# Nanobody mutations against survivin isoform 5

The target is isoform 5 of baculoviral IAP repeat-containing protein 5 (survivin).

Target sequence: MGAPTLPPAWQPFLKDHRISTFKNWPFLEGCACTPERMAEAGFIHCPTENEPDLAQCFFCFKELEGWEPDDDPIEEHKKHSSGCAFLSVKKQFEELTLGEFLKLVRETLPPPRSFIR

Starting nanobody, numbered sequentially along the chain: EVQLLESGGGLVQPGGSLRLSCAASGRTDHIRRMGWFRQAPGKGREFVATIILSNGDTYYGDSVKGRFTISRDNSKNTAYLQMNSLRAEDTAVYYCAAGEAAYLFIDDPEWYDYWGQGTQVTVSS

This is the structural model for those sequences.
Amino acid sequence: MGAPTLPPAWQPFLKDHRISTFKNWPFLEGCACTPERMAEAGFIHCPTENEPDLAQCFFCFKELEGWEPDDDPIEEHKKHSSGCAFLSVKKQFEELTLGEFLKLVRETLPPPRSFIR
Amino acid sequence: EVQLLESGGGLVQPGGSLRLSCAASGRTDHIRRMGWFRQAPGKGREFVATIILSNGDTYYGDSVKGRFTISRDNSKNTAYLQMNSLRAEDTAVYYCAAGEAAYLFIDDPEWYDYWGQGTQVTVSS
Repeated sequence: MGAPTLPPAWQPFLKDHRISTFKNWPFLEGCACTPERMAEAGFIHCPTENEPDLAQCFFCFKELEGWEPDDDPIEEHKKHSSGCAFLSVKKQFEELTLGEFLKLVRETLPPPRSFIR
Repeated sequence: EVQLLESGGGLVQPGGSLRLSCAASGRTDHIRRMGWFRQAPGKGREFVATIILSNGDTYYGDSVKGRFTISRDNSKNTAYLQMNSLRAEDTAVYYCAAGEAAYLFIDDPEWYDYWGQGTQVTVSS
């Protein structure tokens, strides 16, 4: 049995799913902000016509753009969204036991409606 | 500050087709997905389909896979739901929804930030 199978709604918790969102990402081998490093920091690729390098943290929804090859994605995430609970997680989601996962979700999941008046 | 305007509902016979549209207006620059939920009388909202605006990835509820197709036109801030091979069980009010989260909890109505007024789809012979 490999990594746990998750419903589609939960798949962004998997690093490999986040990596898969980086389809035309310009910073590859030799850069600090590769798709793997971006995904490790919690980011998914959300390009727009005007912002082709827009990245969103899957968990706190903070969006960053204007990436440069030497940017460290974890440090950029901490700088711009220091309160994101994903940043305090020491293990990859795939390495958590079921009990650890449920505790993390219960204690750290963001509110479902971020734009309630 | 985001408004969703739905259109395209109506009465159709089993096996027929309808196409729903949902136009987003207002402060749309933070919307990352658009989709539909439906609600039949006495039931909760059921996930129908969602499209990720950045890349066009699509997700469908199990009951509509293969019959419904979601698409978008980013230049018009509009999503479309093509509904084919309609059945009586598809009768419901269809609500357009939009969210700022791109992928998280795509089938959960609590994780969509903006909602349309709903449009009735009735499939009856």

All structures and binding outcomes described here are computed predictions, not measurements.

1. Y59I with Y103M is predicted to be harmless but no help, so the starting nanobody remains the baseline. In CDR2, Ile59 rests against target Pro8, which Tyr59 only grazes. In CDR3, Met103 keeps the tyrosine's packing on target Thr21 and Ile44 but loses Pro12 and His17. The effects may cancel, or both may be small.

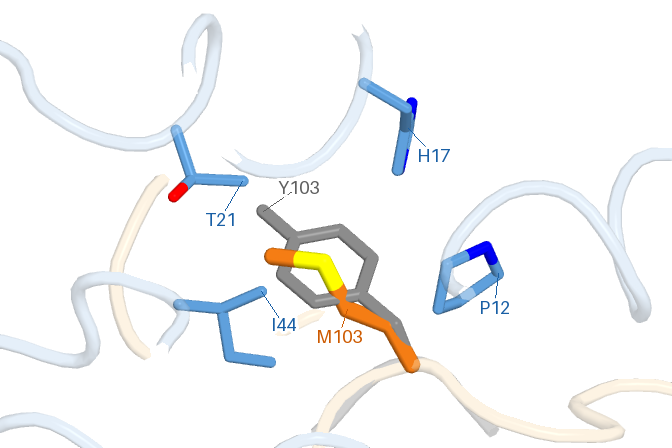
Y103M beside target Pro12, His17, Thr21 and Ile44, with the old side chain gray, the new one orange and target residues blue. Here and below, any dashes link polar atoms that lie close in one sampled model; only those that persist from model to model count as bonds in the text.

2. S54R with Y114G is strongly disfavored by the calculation. Binder Ser54 in CDR2 lies against target Cys46 and Pro47, while Tyr114 in CDR3 has no lasting target contact. The variant cannot be placed reliably. Arginine may crowd the site, or glycine may loosen CDR3, and the pair does not separate these explanations.

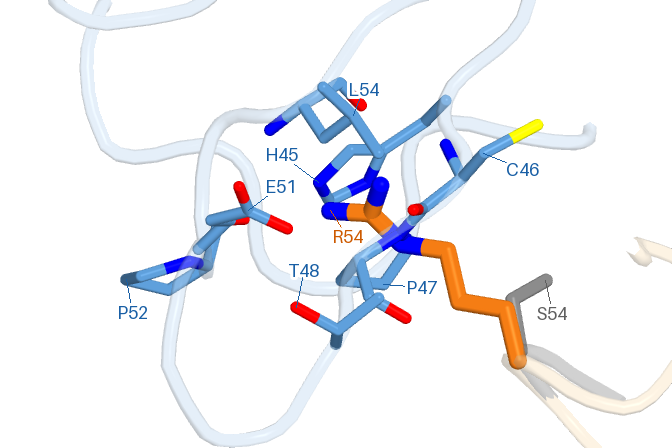
S54R overlaid on the baseline pose, near target His45, Cys46, Pro47 and Thr48.

3. S54I underperforms badly in silico and likewise yields no dependable binding geometry. Here the loss belongs to position 54 alone, suggesting that the surface at target Cys46 and Pro47 suits a small polar side chain better than a branched hydrophobic one.

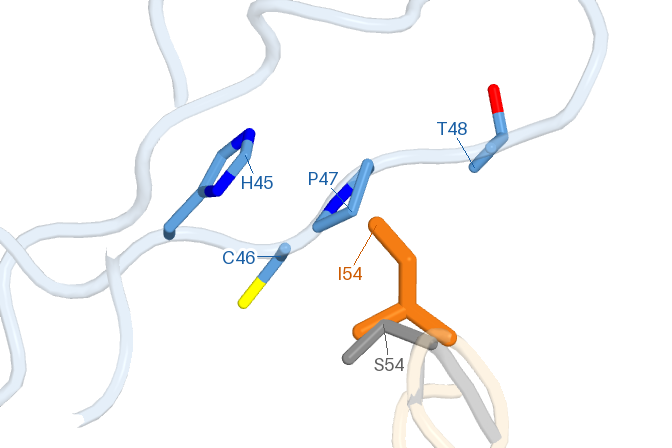
S54I overlaid on the baseline pose, near target His45, Cys46, Pro47 and Thr48.

4. Y103T is computed to be highly unfavorable. The binder's tyrosine spans target Pro12, His17, Thr21 and Ile44, linking helical residues to a strand. Short, branched threonine probably covers this patch poorly, although its pose is too uncertain to show that.

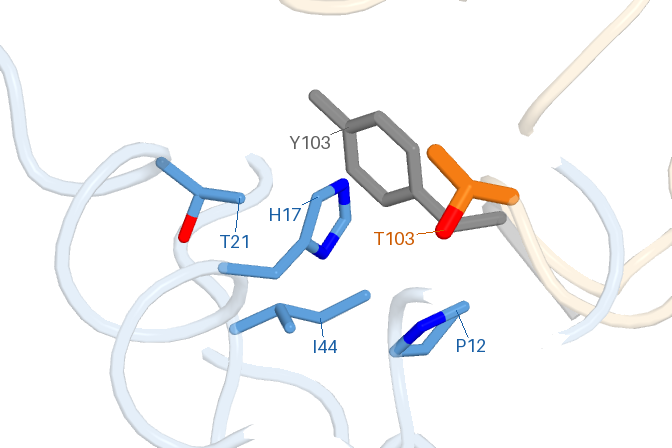
Y103T overlaid on the baseline pose, with target Pro12, His17, Thr21 and Ile44.

5. Y103E is predicted to be very harmful, and no trustworthy pose emerges. Glutamate removes the ring and may put a charge where it is poorly accommodated, near the nonpolar target residues Pro12 and Ile44.

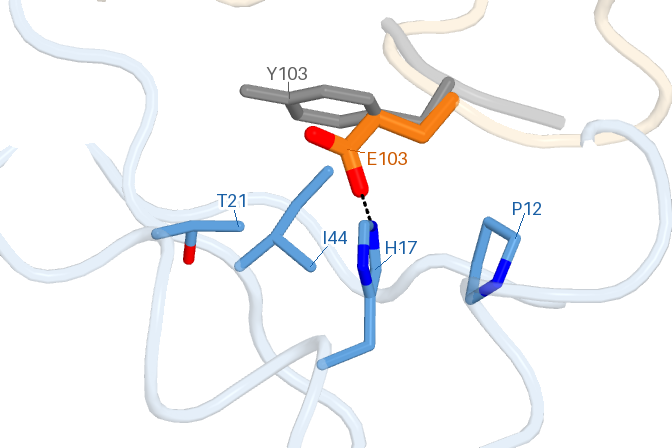
Y103E with target Pro12, His17, Thr21 and Ile44.

6. E110N outperforms the starting design in silico and becomes the baseline. Both side chains at this CDR3 position only brush target Pro112 and Arg113, and binder Trp111 loses its packing on target Pro110. The mutation removes a peripheral negative charge, but the contacts do not explain the gain.

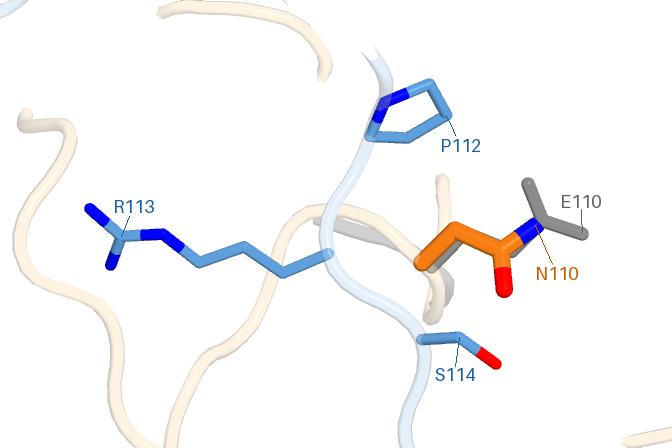
E110N with target Pro112, Arg113 and Ser114.

7. L104I with Y112I is heavily disfavored by the calculation. In the baseline, CDR3 Leu104 nestles among target Phe13, Phe58 and Phe61, whereas binder Tyr112 makes no consistent contact. The variant has no reliable placement. Isoleucine's earlier branching may fit the aromatic cluster poorly, or Tyr112 may be needed to support the loop.

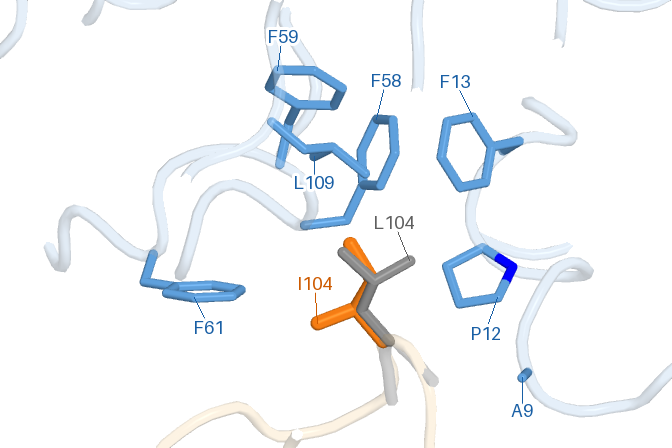
L104I with target Phe13, Phe58, Phe61 and their neighbors.

8. W111R underperforms the baseline by a wide margin in silico. The CDR3 tryptophan lies on target Phe61 and Pro112. Arginine instead hydrogen-bonds to target Thr108 and packs against it and Leu109, while binder Asp113 loses its packing on target Arg113. The new polar bonds apparently cannot replace a broad aromatic face.

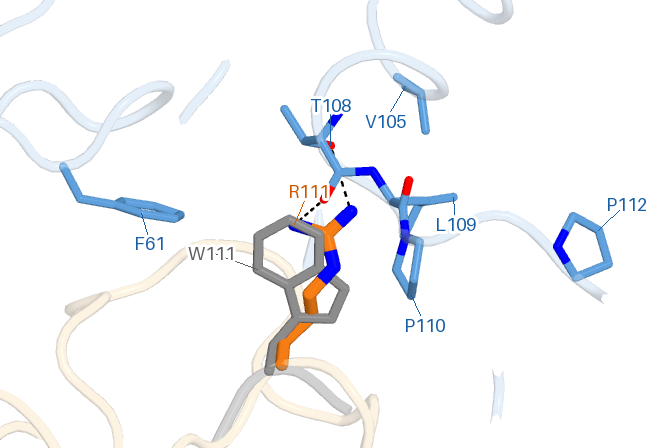
W111R with target Phe61, Thr108, Leu109 and Pro112.

9. Y103F is computed to be neutral and is not carried forward. Phenylalanine retains the contacts with target Pro12, His17, Thr21 and Ile44, and binder Trp111 picks up target Leu109. The tyrosine hydroxyl therefore seems dispensable.

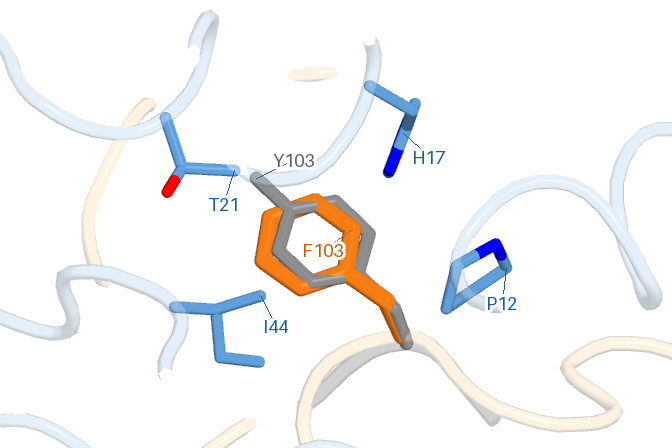
Y103F with target Pro12, His17, Thr21 and Ile44.

10. I106F is predicted to be helpful and joins E110N in the baseline. Isoleucine at this CDR3 position meets only target Pro8, while phenylalanine also reaches Ala9. The wider ring plausibly covers more of this nonpolar helical surface. Binder Trp111 also shifts, exchanging target Pro112 for Leu109.

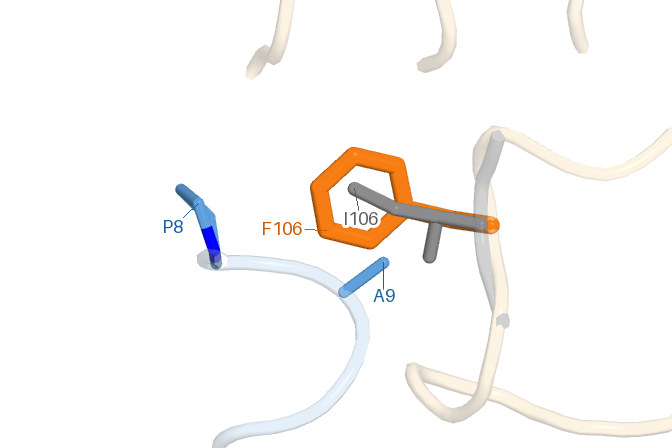
I106F with target Pro8 and Ala9.

11. D113F is neither favored nor disfavored by the calculation, so the baseline keeps its CDR3 aspartate. A salt bridge to target Arg113 gives way to packing against Arg113 and Ile116, and binder Trp111 gains contact with target Thr108. The added packing may roughly repay the lost charge pair.

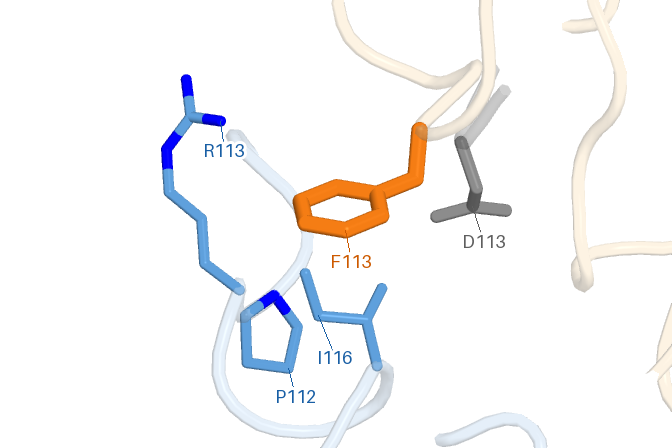
Binder D113F with target Pro112, Arg113 and Ile116.

12. L104K is computed to be very unfavorable. The baseline leucine now sits against target Pro12, Phe13 and Phe58, and the lysine variant finds no convincing pose. The likely cost is burying a charged amine on a hydrophobic patch.

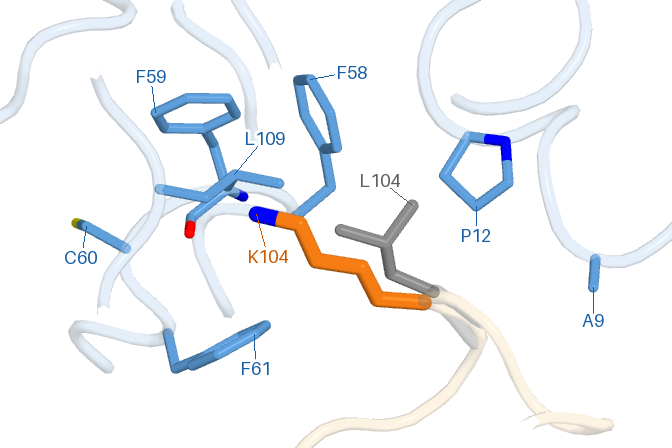
L104K overlaid on the baseline pose, near target Pro12, Phe58, Phe61 and Leu109.

13. A102N with F106M is predicted to be severely harmful. Binder Ala102 in CDR3 makes a backbone hydrogen bond to target Gln56, and Phe106 covers target Pro8 and Ala9. The variant's geometry is too uncertain to read. Added bulk at 102, loss of the ring at 106, or both could be responsible.

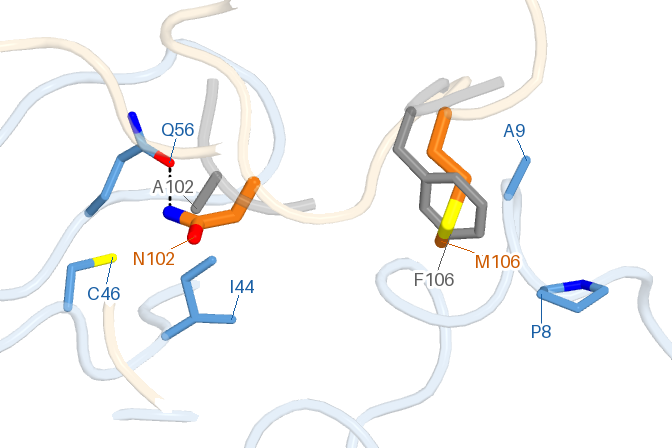
A102N and F106M with target Pro8, Ala9, Ile44, Cys46 and Gln56.

14. A102Y is strongly disfavored by the calculation. Tyrosine packs against target Ile44, Cys46 and Gln56 in place of alanine's backbone hydrogen bond, and the nanobody shifts. Binder Ser54 leaves target Cys46, and binder Tyr103 leaves target His17 and Thr21. New contacts from binder Glu100 to target Phe61 and from binder Asn110 to target Pro112 do not make up the loss. Position 102 appears to need a small residue for its neighbors to stay seated.

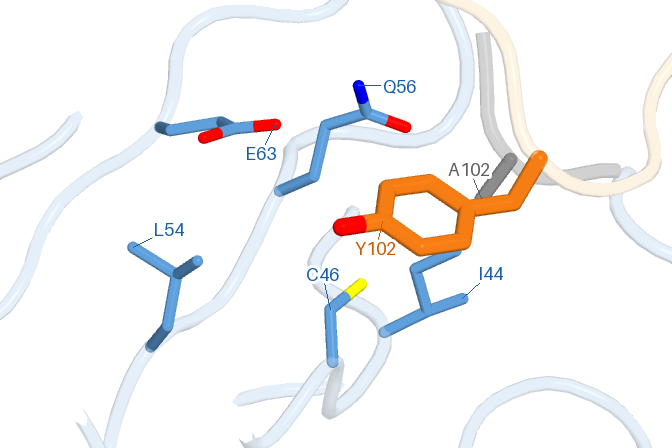
A102Y with target Ile44, Cys46, Leu54, Gln56 and Glu63.

15. E100K with Y103D is computed to be favorable, and both CDR3 mutations enter the baseline. Lys100 keeps the backbone hydrogen bond to target Gln56 while reversing the side-chain charge. Where Tyr103 packs against target His17, Thr21 and Ile44, Asp103 touches Pro12 and Ile44 and hydrogen-bonds to His17. Aspartate may position its carboxylate better than the longer glutamate of trial 5, but the backgrounds differ, and neither mutation can be credited alone.

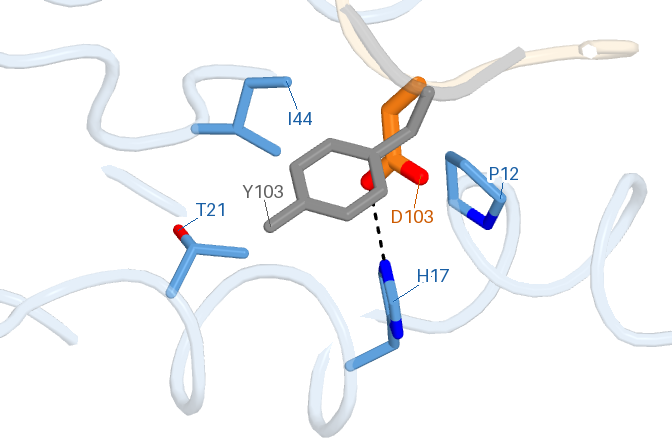
Y103D with target Pro12, His17, Thr21 and Ile44.

16. W111F is predicted to be harmless, with no gain, and tryptophan stays. Phenylalanine preserves packing on target Phe61, Leu109 and Pro110 and adds Thr108. Set beside the arginine result, this suggests that an aromatic face matters more than the indole itself.

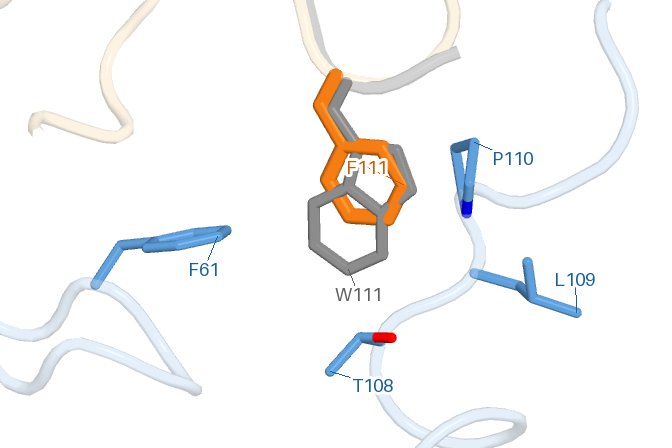
W111F with target Phe61, Thr108, Leu109 and Pro110.

17. D103F performs on a par with the baseline in silico, and aspartate stays. Phenylalanine touches only target Pro12, giving up Ile44 and the hydrogen bond to His17, so that bond seems inessential. This hints that Lys100 contributes to the gain in trial 15, though its contacts offer no reason why.

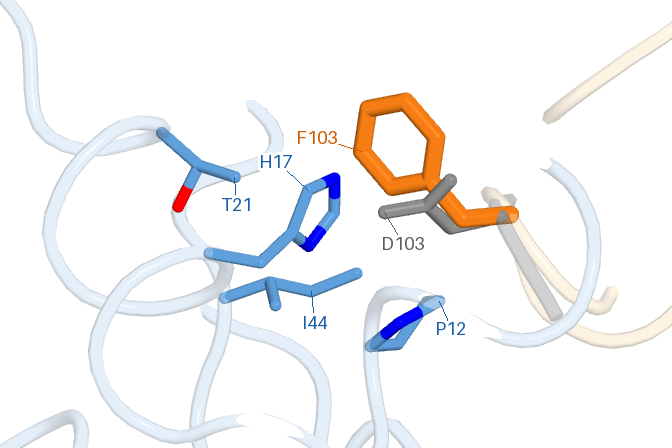
D103F with target Pro12, His17, Thr21 and Ile44.

18. D107N is computed to make no real difference and is not adopted. Either residue at this CDR3 position merely skims target Ala9, consistent with a charge that plays little part at the interface.

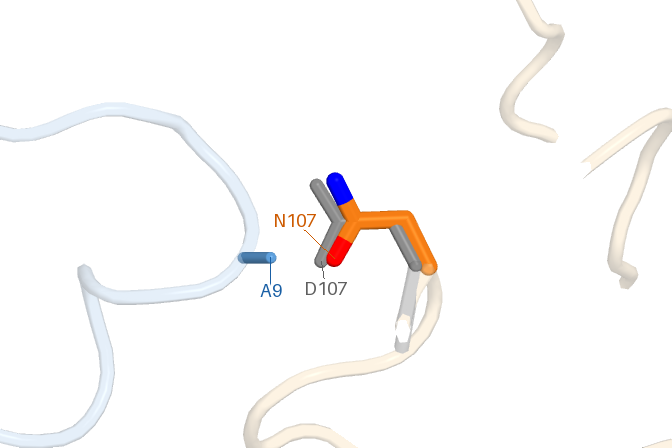
D107N with target Ala9.

The best design carries E100K, Y103D, I106F and E110N. It far outperforms the start in silico, and its interface is predicted with confidence.

Final sequence: EVQLLESGGGLVQPGGSLRLSCAASGRTDHIRRMGWFRQAPGKGREFVATIILSNGDTYYGDSVKGRFTISRDNSKNTAYLQMNSLRAEDTAVYYCAAGKAADLFFDDPNWYDYWGQGTQVTVSS

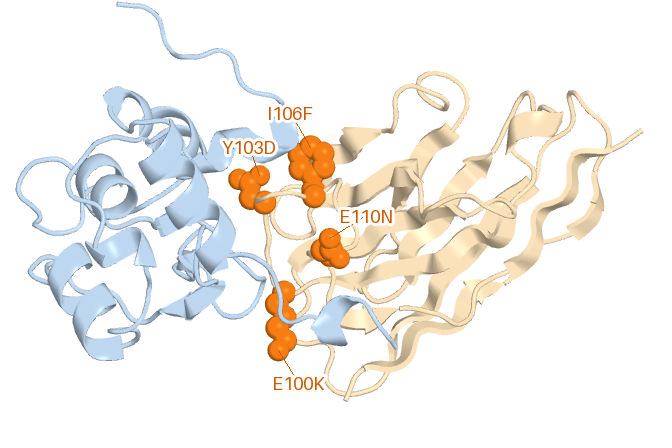
The final complex, with the target pale blue, the nanobody pale orange and side chains that differ from the start as orange spheres.

The predictions favor a binder whose CDR3 lays hydrophobic side chains across the target's aromatic and proline-rich surface. Binder Leu104 meets target Pro12, Phe13 and Phe58. Binder Phe105, never varied, packs against target Trp10 and Phe13 and forms a backbone hydrogen bond with Ala9. Phenylalanine is preferred to isoleucine at binder position 106, over target Pro8 and Ala9, and either tryptophan or phenylalanine serves at 111, over target Phe61, Leu109 and Pro110.

Around this core, the model has binder Ala101 against target Phe61 and backbone hydrogen bonds from binder positions 100 and 102 to target Gln56. CDR1 Arg32 forms a salt bridge with target Glu63, and framework residues 115 to 117 meet target Arg117, though no mutation tests these contacts.

The calculations favor keeping binder Ser54 and Ala102 small, placing asparagine at 110, and pairing Lys100 with aspartate or phenylalanine at 103. Binder positions 107 and 113 tolerate the substitutions tried. The predictions argue against bulk at 54 or 102, threonine or glutamate at 103 in the starting background, and a positive charge in place of the hydrophobic side chains at 104 or 111.